# Mutating an antibody Fv against a bacterial 3-oxoacyl-ACP synthase

The target was a bacterial 3-oxoacyl-ACP synthase, possibly one domain of it: MTLPKFLLADNSNFPEDIFVLHTEFPRFVINLKDDEIEWFEDLTGEKEEDIATELADLMDKAGAFYDEEIKQYE

The starting antibody Fv was: VH: EVQLQQSGAELARPGASVKLSCKASGYDFILDVIQWVKQRPGQGLEWIGAISLYRGKARYIQNFKGKATLTADKSSSTAYMQLSSLASEDSAVYYCARWSILSQSYDLDYWGQGTSVTVSS VL: DIVMTQSPASLSMAIGEKVTIRCITSTDAGRNLNWYQQKPGEPPKLLISEANKLQPGVPSRFSSSGYGTDFVFTIENMLSEDVADYYCLQYDGRTTTFGGGTKLEIK

Here is the predicted structure of the unmutated complex.
Amino acid sequence: MTLPKFLLADNSNFPEDIFVLHTEFPRFVINLKDDEIEWFEDLTGEKEEDIATELADLMDKAGAFYDEEIKQYE
Amino acid sequence: EVQLQQSGAELARPGASVKLSCKASGYDFILDVIQWVKQRPGQGLEWIGAISLYRGKARYIQNFKGKATLTADKSSSTAYMQLSSLASEDSAVYYCARWSILSQSYDLDYWGQGTSVTVSS
Amino acid sequence: DIVMTQSPASLSMAIGEKVTIRCITSTDAGRNLNWYQQKPGEPPKLLISEANKLQPGVPSRFSSSGYGTDFVFTIENMLSEDVADYYCLQYDGRTTTFGGGTKLEIK
């Protein structure tokens, strides 16, 4: 199965939280409420200078994904 | 090399506000989460909150909601903390520290030098 | 709300003695407990992460163990340069809490 690059996730016990899952490498979940990130990859050995701009772009895209998803409810 | 440079000492009157800065330098800090920690003279360390440089979202421990306001300027790699309604108990040294979201453990590995805030009547 | 109980609050030890500091958490930390050293006029320095991972450059006389809610930090063979304040820290996935600290002095 090929997943969409981003998925919106929800847990009713955390109604204020906005979870976005990135489904391709590097896989992560971000909480857009507070920018907390959980990685599902082993990133030891990666240098910040090599990947920082790409990862920051992914964080921005996760936010943009959520903004687009909620437009259809306004 | 990674450095966190904090703004200079502040002297303020009760009821005033101050805005402290923490500038990250070295190379690309856009994945940094800047933590803020309070230490009153002769007292322990007290976590205030954190803010990401990549999206500018902040979180706070309950005791500092309404007291501290965290902001960030991504283009200058600078985090700010404004302390409002200053009282004598706000007299302390305030540290910033960084956590990179690439770290797979919660390591505050780089700390600023601290900014002294003195609230005098 | 996480409550971190660090003991003792102060400790006087002779050079060469073993130092033991405890940290007890109100919530299960798993391995997410760190130890920091702070010397006068300096910011805190990370010594141990993830309950027992010694940071690069930290002498092997420092160690820690624990899991869940009960953690122990140890200095074998105390040296004069170990005079400092020591703090445990827990991260719960959202917020961070320091223990109350332990002031270590030479007897």

Numbering runs sequentially along each chain shown and follows no antibody convention. Every structure and binding outcome here was predicted by computation, and none was measured.

The target site paired an acidic stretch, Asp34, Asp35, Glu36 and Glu38, with a nonpolar surface formed by Ile37, Trp39 and the helical residues Ile51, Ala52, Leu55, Ala56 and Met59. The three heavy-chain CDR loops made most of the contacts. Each candidate was built on the best design so far, called the template, and compared with it.

## Heavy-chain G56A and K57R with light-chain G93D

In CDR-H2, Gly56 grazed target Asp35, while Lys57 lay against Asp34 and Asp35 and hydrogen-bonded to the latter through its backbone. Light-chain Gly93 grazed target Glu36. Of the template and this candidate, neither was predicted to be the better binder, so the template stayed.

Arg57 rested on target Lys33, Asp34 and Asp35, Ala56 made no lasting contact, and Asp93 only brushed the target. Arginine probably filled much the same role as lysine.

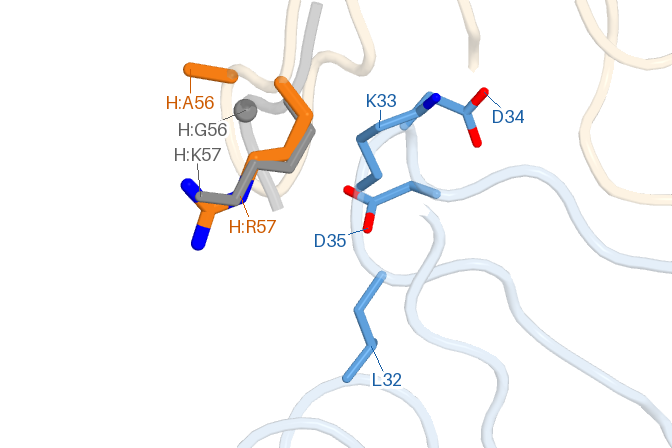
Heavy-chain K57R and G56A beside target Leu32 to Asp35, with old side chains gray, new ones orange and target residues blue. Here and below, any dashes link polar atoms that lie close in one sampled model; the text counts only contacts that most of the models share.

## Heavy-chain L31G

Leu31 in CDR-H1 sat against target Ala52, Leu55 and Ala56. Relative to the template, L31G made the predicted interaction weaker, and it was dropped.

The candidate could not be placed reliably on the target. Removing the side chain likely left this nonpolar patch of helix uncovered.

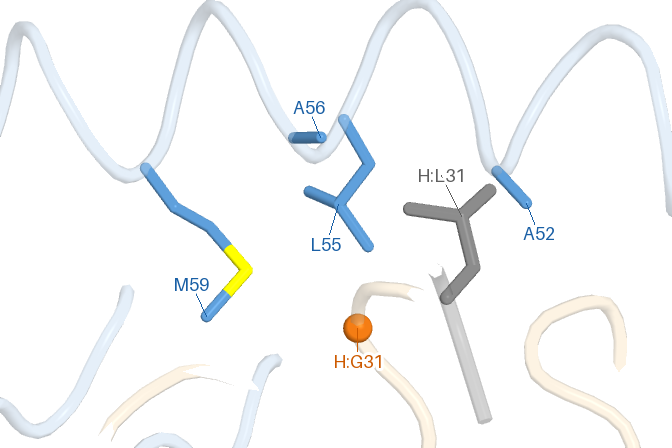
Heavy-chain L31G with target Ala52, Leu55, Ala56 and Met59.

## Heavy-chain Y106F

Tyr106 in CDR-H3 had no persistent contact with the target. When Y106F was modeled, the complex was essentially unaffected, and tyrosine stayed.

Phenylalanine made no lasting contact either, suggesting that the hydroxyl contributed little in this template.

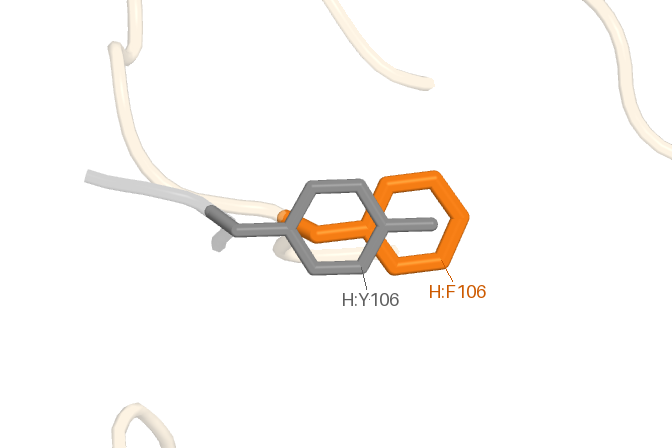
Heavy-chain Y106F, with no target residue near enough to draw.

## Heavy-chain K57V and Q104E with light-chain G93R

Heavy-chain Lys57 contacted target Asp34 and Asp35, and Gln104 in CDR-H3 hydrogen-bonded to the backbone of target Glu41 and Leu43. Light-chain Gly93 brushed target Glu36. Given these mutations, the antibody was expected to bind far worse, and none was kept.

No dependable binding arrangement emerged. Glutamate cannot donate hydrogen bonds as glutamine does, and it brought negative charge toward an acidic surface. That was a plausible cause, but the mutations were not tested separately.

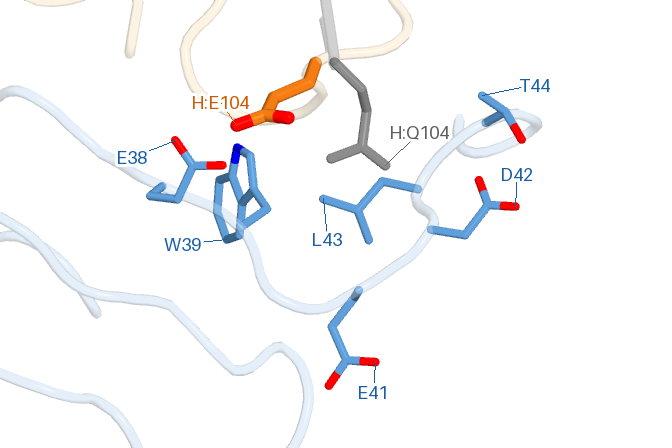
Heavy-chain Q104E, overlaid on the template's pose, with target Glu38, Trp39 and Glu41 to Thr44.

## Heavy-chain Y27R

Tyr27 in CDR-H1 only just reached target Glu48. Between the template and the Y27R candidate, the prediction favored neither, and the template was retained.

Arg27 found no stable partner, although heavy-chain Tyr54 shifted from target Asp35 toward Ala56 and Asp60. Positive charge at the rim apparently offered little without an acid to pair with.

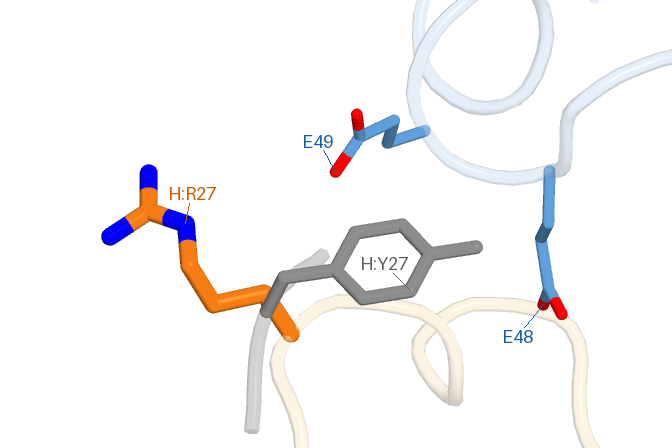
Heavy-chain Y27R with target Glu48 and Glu49.

## Heavy-chain G56N

Gly56 in CDR-H2 made only glancing contact with target Asp35. Compared with the template, G56N made the computed interaction far weaker, so glycine stayed.

The candidate had no trustworthy pose, and the contacts did not explain the loss. Alanine had been tolerated here alongside other mutations, so the loop may simply have needed a very small residue.

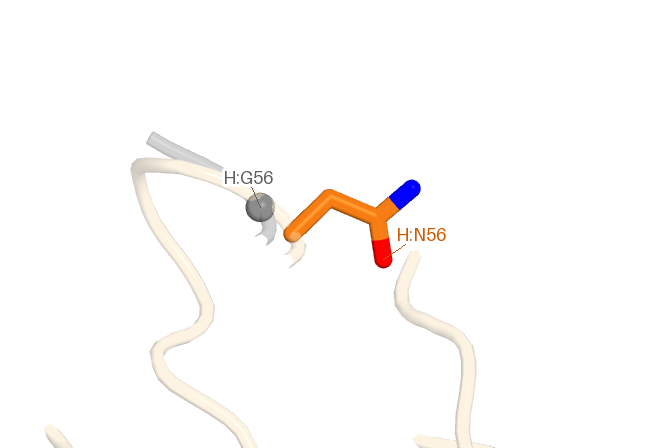
Heavy-chain G56N, with no target residue within drawing range.

## Heavy-chain K57L

Lys57 lay along target Asp34 and Asp35. Modeling K57L left the complex about as stable as before, and the mutation was not adopted.

Leucine rested on the same aspartates, and heavy-chain Tyr54 again moved toward target Asp60. Since lysine, arginine and leucine all appeared in comparable designs, packing here probably mattered more than charge.

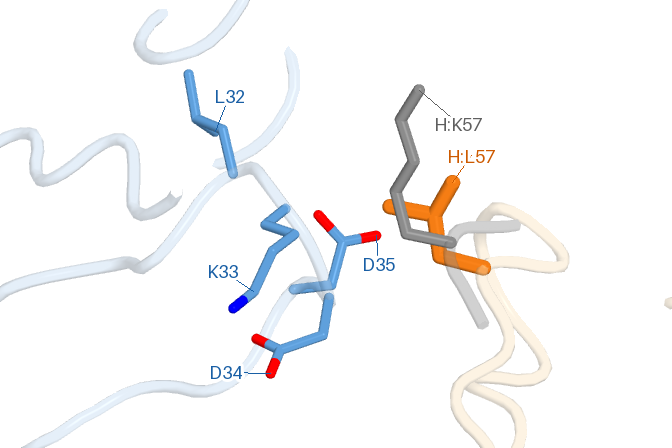
Heavy-chain K57L with target Leu32, Lys33, Asp34 and Asp35.

## Heavy-chain L31S

Leu31 covered Ala52, Leu55 and Ala56 on the target helix. With L31S, the antibody was predicted to bind far worse, and leucine remained.

As with glycine, no reliable complex was found. Both results suggested that this patch called for a sizable hydrophobic side chain, which small, polar serine could not supply.

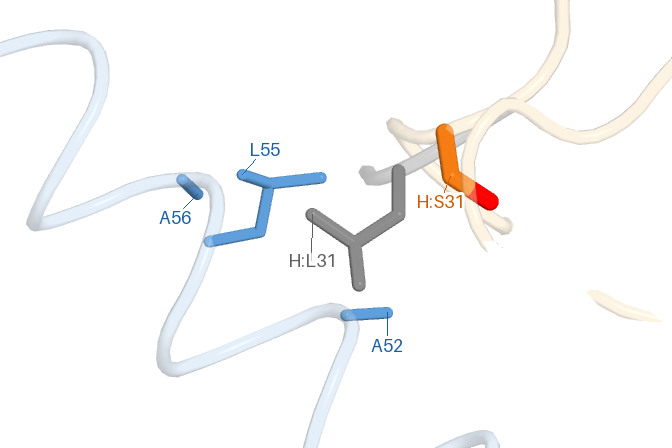
Heavy-chain L31S with target Ala52, Leu55 and Ala56.

## Heavy-chain S52Q

Ser52 in CDR-H2 touched target Asp35 and hydrogen-bonded to it. Neither the template nor the S52Q candidate emerged as the better predicted binder, so the template stood.

Gln52 merely skimmed target Asp35 and Met59, while heavy-chain Tyr54 gained a hydrogen bond to target Asp60. The serine's bond seemed dispensable, or else the rearrangement offset its loss.

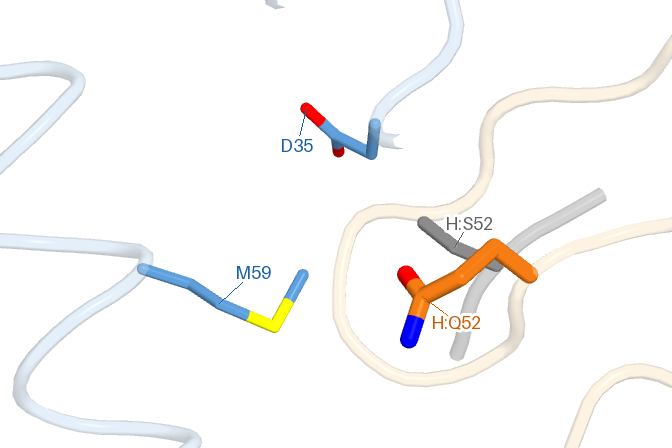
Heavy-chain S52Q with target Asp35 and Met59.

## Heavy-chain S52P

Here proline replaced the same serine, the hydrogen-bond partner of target Asp35. Relative to the template, S52P made the modeled interaction far weaker, and it was discarded.

The antibody's placement became uncertain. Glutamine had given up the same bond without penalty, so proline's rigid ring and missing backbone NH more likely disturbed the shape of CDR-H2.

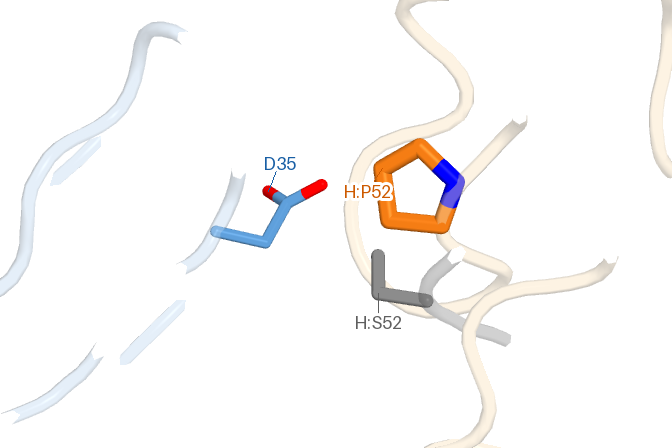
Heavy-chain S52P with target Asp35.

## Heavy-chain S52H

Ser52, still bonded to target Asp35 in the template, was changed to histidine. When S52H was modeled, the complex was stabilized, and this candidate became the template.

His52 lay against target Asp35 and Glu36 and hydrogen-bonded to Glu36. Its ring probably helped by reaching more of the acidic strand. An unfavorable approach between heavy-chain Asp32 and target Glu48 also disappeared. Heavy-chain Tyr54 moved toward target Asp60, but it had done so in neutral candidates too, making that an unlikely explanation by itself.

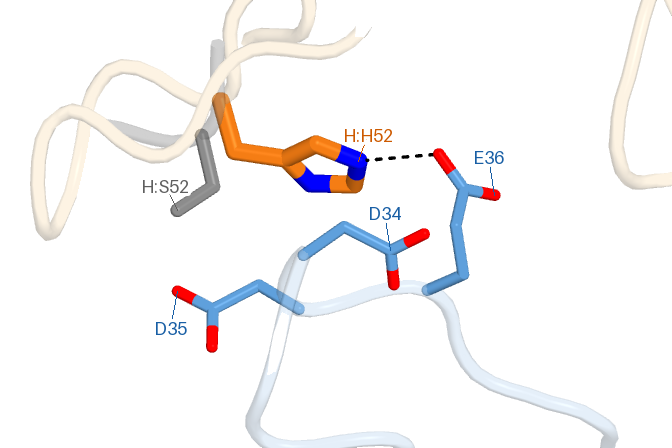
Heavy-chain S52H with target Asp34, Asp35 and Glu36.

## Heavy-chain W99R

Trp99 in CDR-H3 made only marginal contact with target Glu36. Given W99R, the antibody was expected to bind better, and the mutation joined S52H in the template.

Arg99 formed a salt bridge with target Glu36. Unlike heavy-chain Arg27, this added charge had a partner, which likely explained the gain even though heavy-chain Asp32 again approached target Glu48.

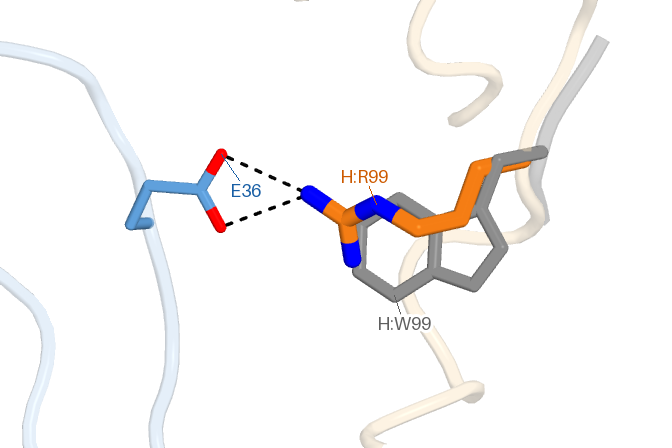
Heavy-chain W99R with target Glu36.

## Heavy-chain V33N

Val33 in CDR-H1 lightly touched target Glu36. Of the template and the V33N candidate, the better predicted binder was the template, which was kept.

Asn33 also only brushed Glu36. Meanwhile, heavy-chain His52 lost a hydrogen bond to the backbone of target Asp34, and heavy-chain Leu102 lost contact with target Trp39. The new amide may have unsettled neighboring loops without gaining a bond of its own.

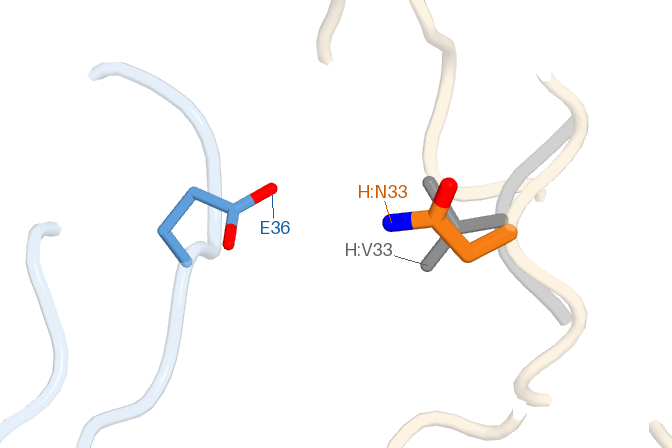
Heavy-chain V33N with target Glu36.

## Heavy-chain V33N, I101L and Q104L

In the template, Val33 grazed target Glu36. Ile101 in CDR-H3 lay against target Ile37 and Met59, with its backbone hydrogen-bonded to Trp39. Heavy-chain Gln104 now rested on target Trp39, bonding to that residue's backbone and to Glu38. Together, the mutations made the predicted interaction stronger, and all three entered the template.

This time Asn33 hydrogen-bonded to target Glu36. Leu101 kept the backbone bond but settled against target Glu48 and Ala52, while Leu104 lay on target Trp39, a suitable partner for a nonpolar side chain. Elsewhere in the heavy chain, Arg99 gained a salt bridge to target Glu38, His52 traded its hydrogen bonds for contact with target Met59, and Arg55 bonded to the Met59 backbone.

Because V33N alone had been unfavorable, the leucines may have reseated CDR-H3 in a way that let asparagine pair. No single mutation could be credited.

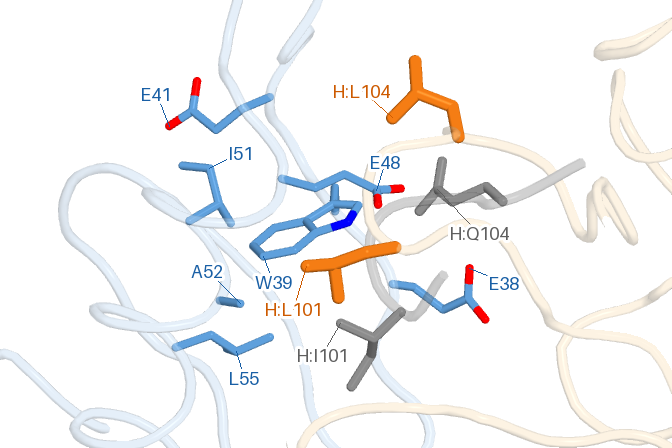
Heavy-chain I101L and Q104L with target Glu38, Trp39, Glu41, Glu48, Ile51, Ala52 and Leu55.

## Heavy-chain R55I

Arg55 in CDR-H2 formed a salt bridge with target Asp35, leaned on Met59 and hydrogen-bonded to its backbone. When R55I was modeled, the complex was greatly destabilized, so arginine stayed.

No convincing pose remained. Isoleucine's short, uncharged side chain can make neither polar interaction, which probably broke a link between the target's acidic strand and its helix.

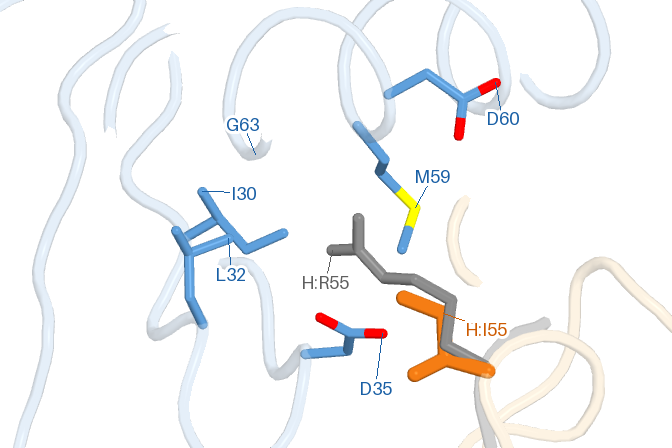
Heavy-chain R55I, overlaid on the template's pose, with target Ile30, Leu32, Asp35, Met59, Asp60 and Gly63.

## The resulting design and what the target favored

The best design carried heavy-chain V33N, S52H, W99R, I101L and Q104L, with the light chain unchanged. Its interface was modeled with confidence, and it was predicted to bind far better than the starting antibody.

Its sequence was: VH: EVQLQQSGAELARPGASVKLSCKASGYDFILDNIQWVKQRPGQGLEWIGAIHLYRGKARYIQNFKGKATLTADKSSSTAYMQLSSLASEDSAVYYCARRSLLSLSYDLDYWGQGTSVTVSS VL: DIVMTQSPASLSMAIGEKVTIRCITSTDAGRNLNWYQQKPGEPPKLLISEANKLQPGVPSRFSSSGYGTDFVFTIENMLSEDVADYYCLQYDGRTTTFGGGTKLEIK

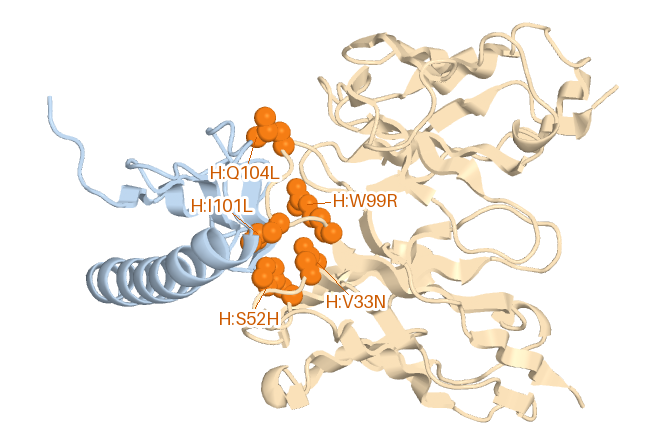
The whole final complex, with the target pale blue, the antibody pale orange and the mutated side chains as orange spheres.

Along the target's acidic stretch, the predictions favored positive or hydrogen-bonding side chains with a definite partner. Heavy-chain Arg55, Arg59 and Arg99 paired with target Asp35, Glu36 and Glu38, supported by heavy-chain Asn33 and, in the final complex, Tyr106. Histidine was the best residue tried at heavy-chain position 52.

On the neighboring surface, the predictions favored hydrophobic bulk: heavy-chain Leu31, Tyr54, Leu101 and Leu102 along the target helix, and Leu104 on target Trp39. They argued against shrinking heavy-chain Leu31, replacing Arg55 with isoleucine, placing proline at 52 or asparagine at 56, and introducing Asn33 without the accompanying leucines. Less certainly, they also disfavored an acid at heavy-chain position 104, facing an already acidic target.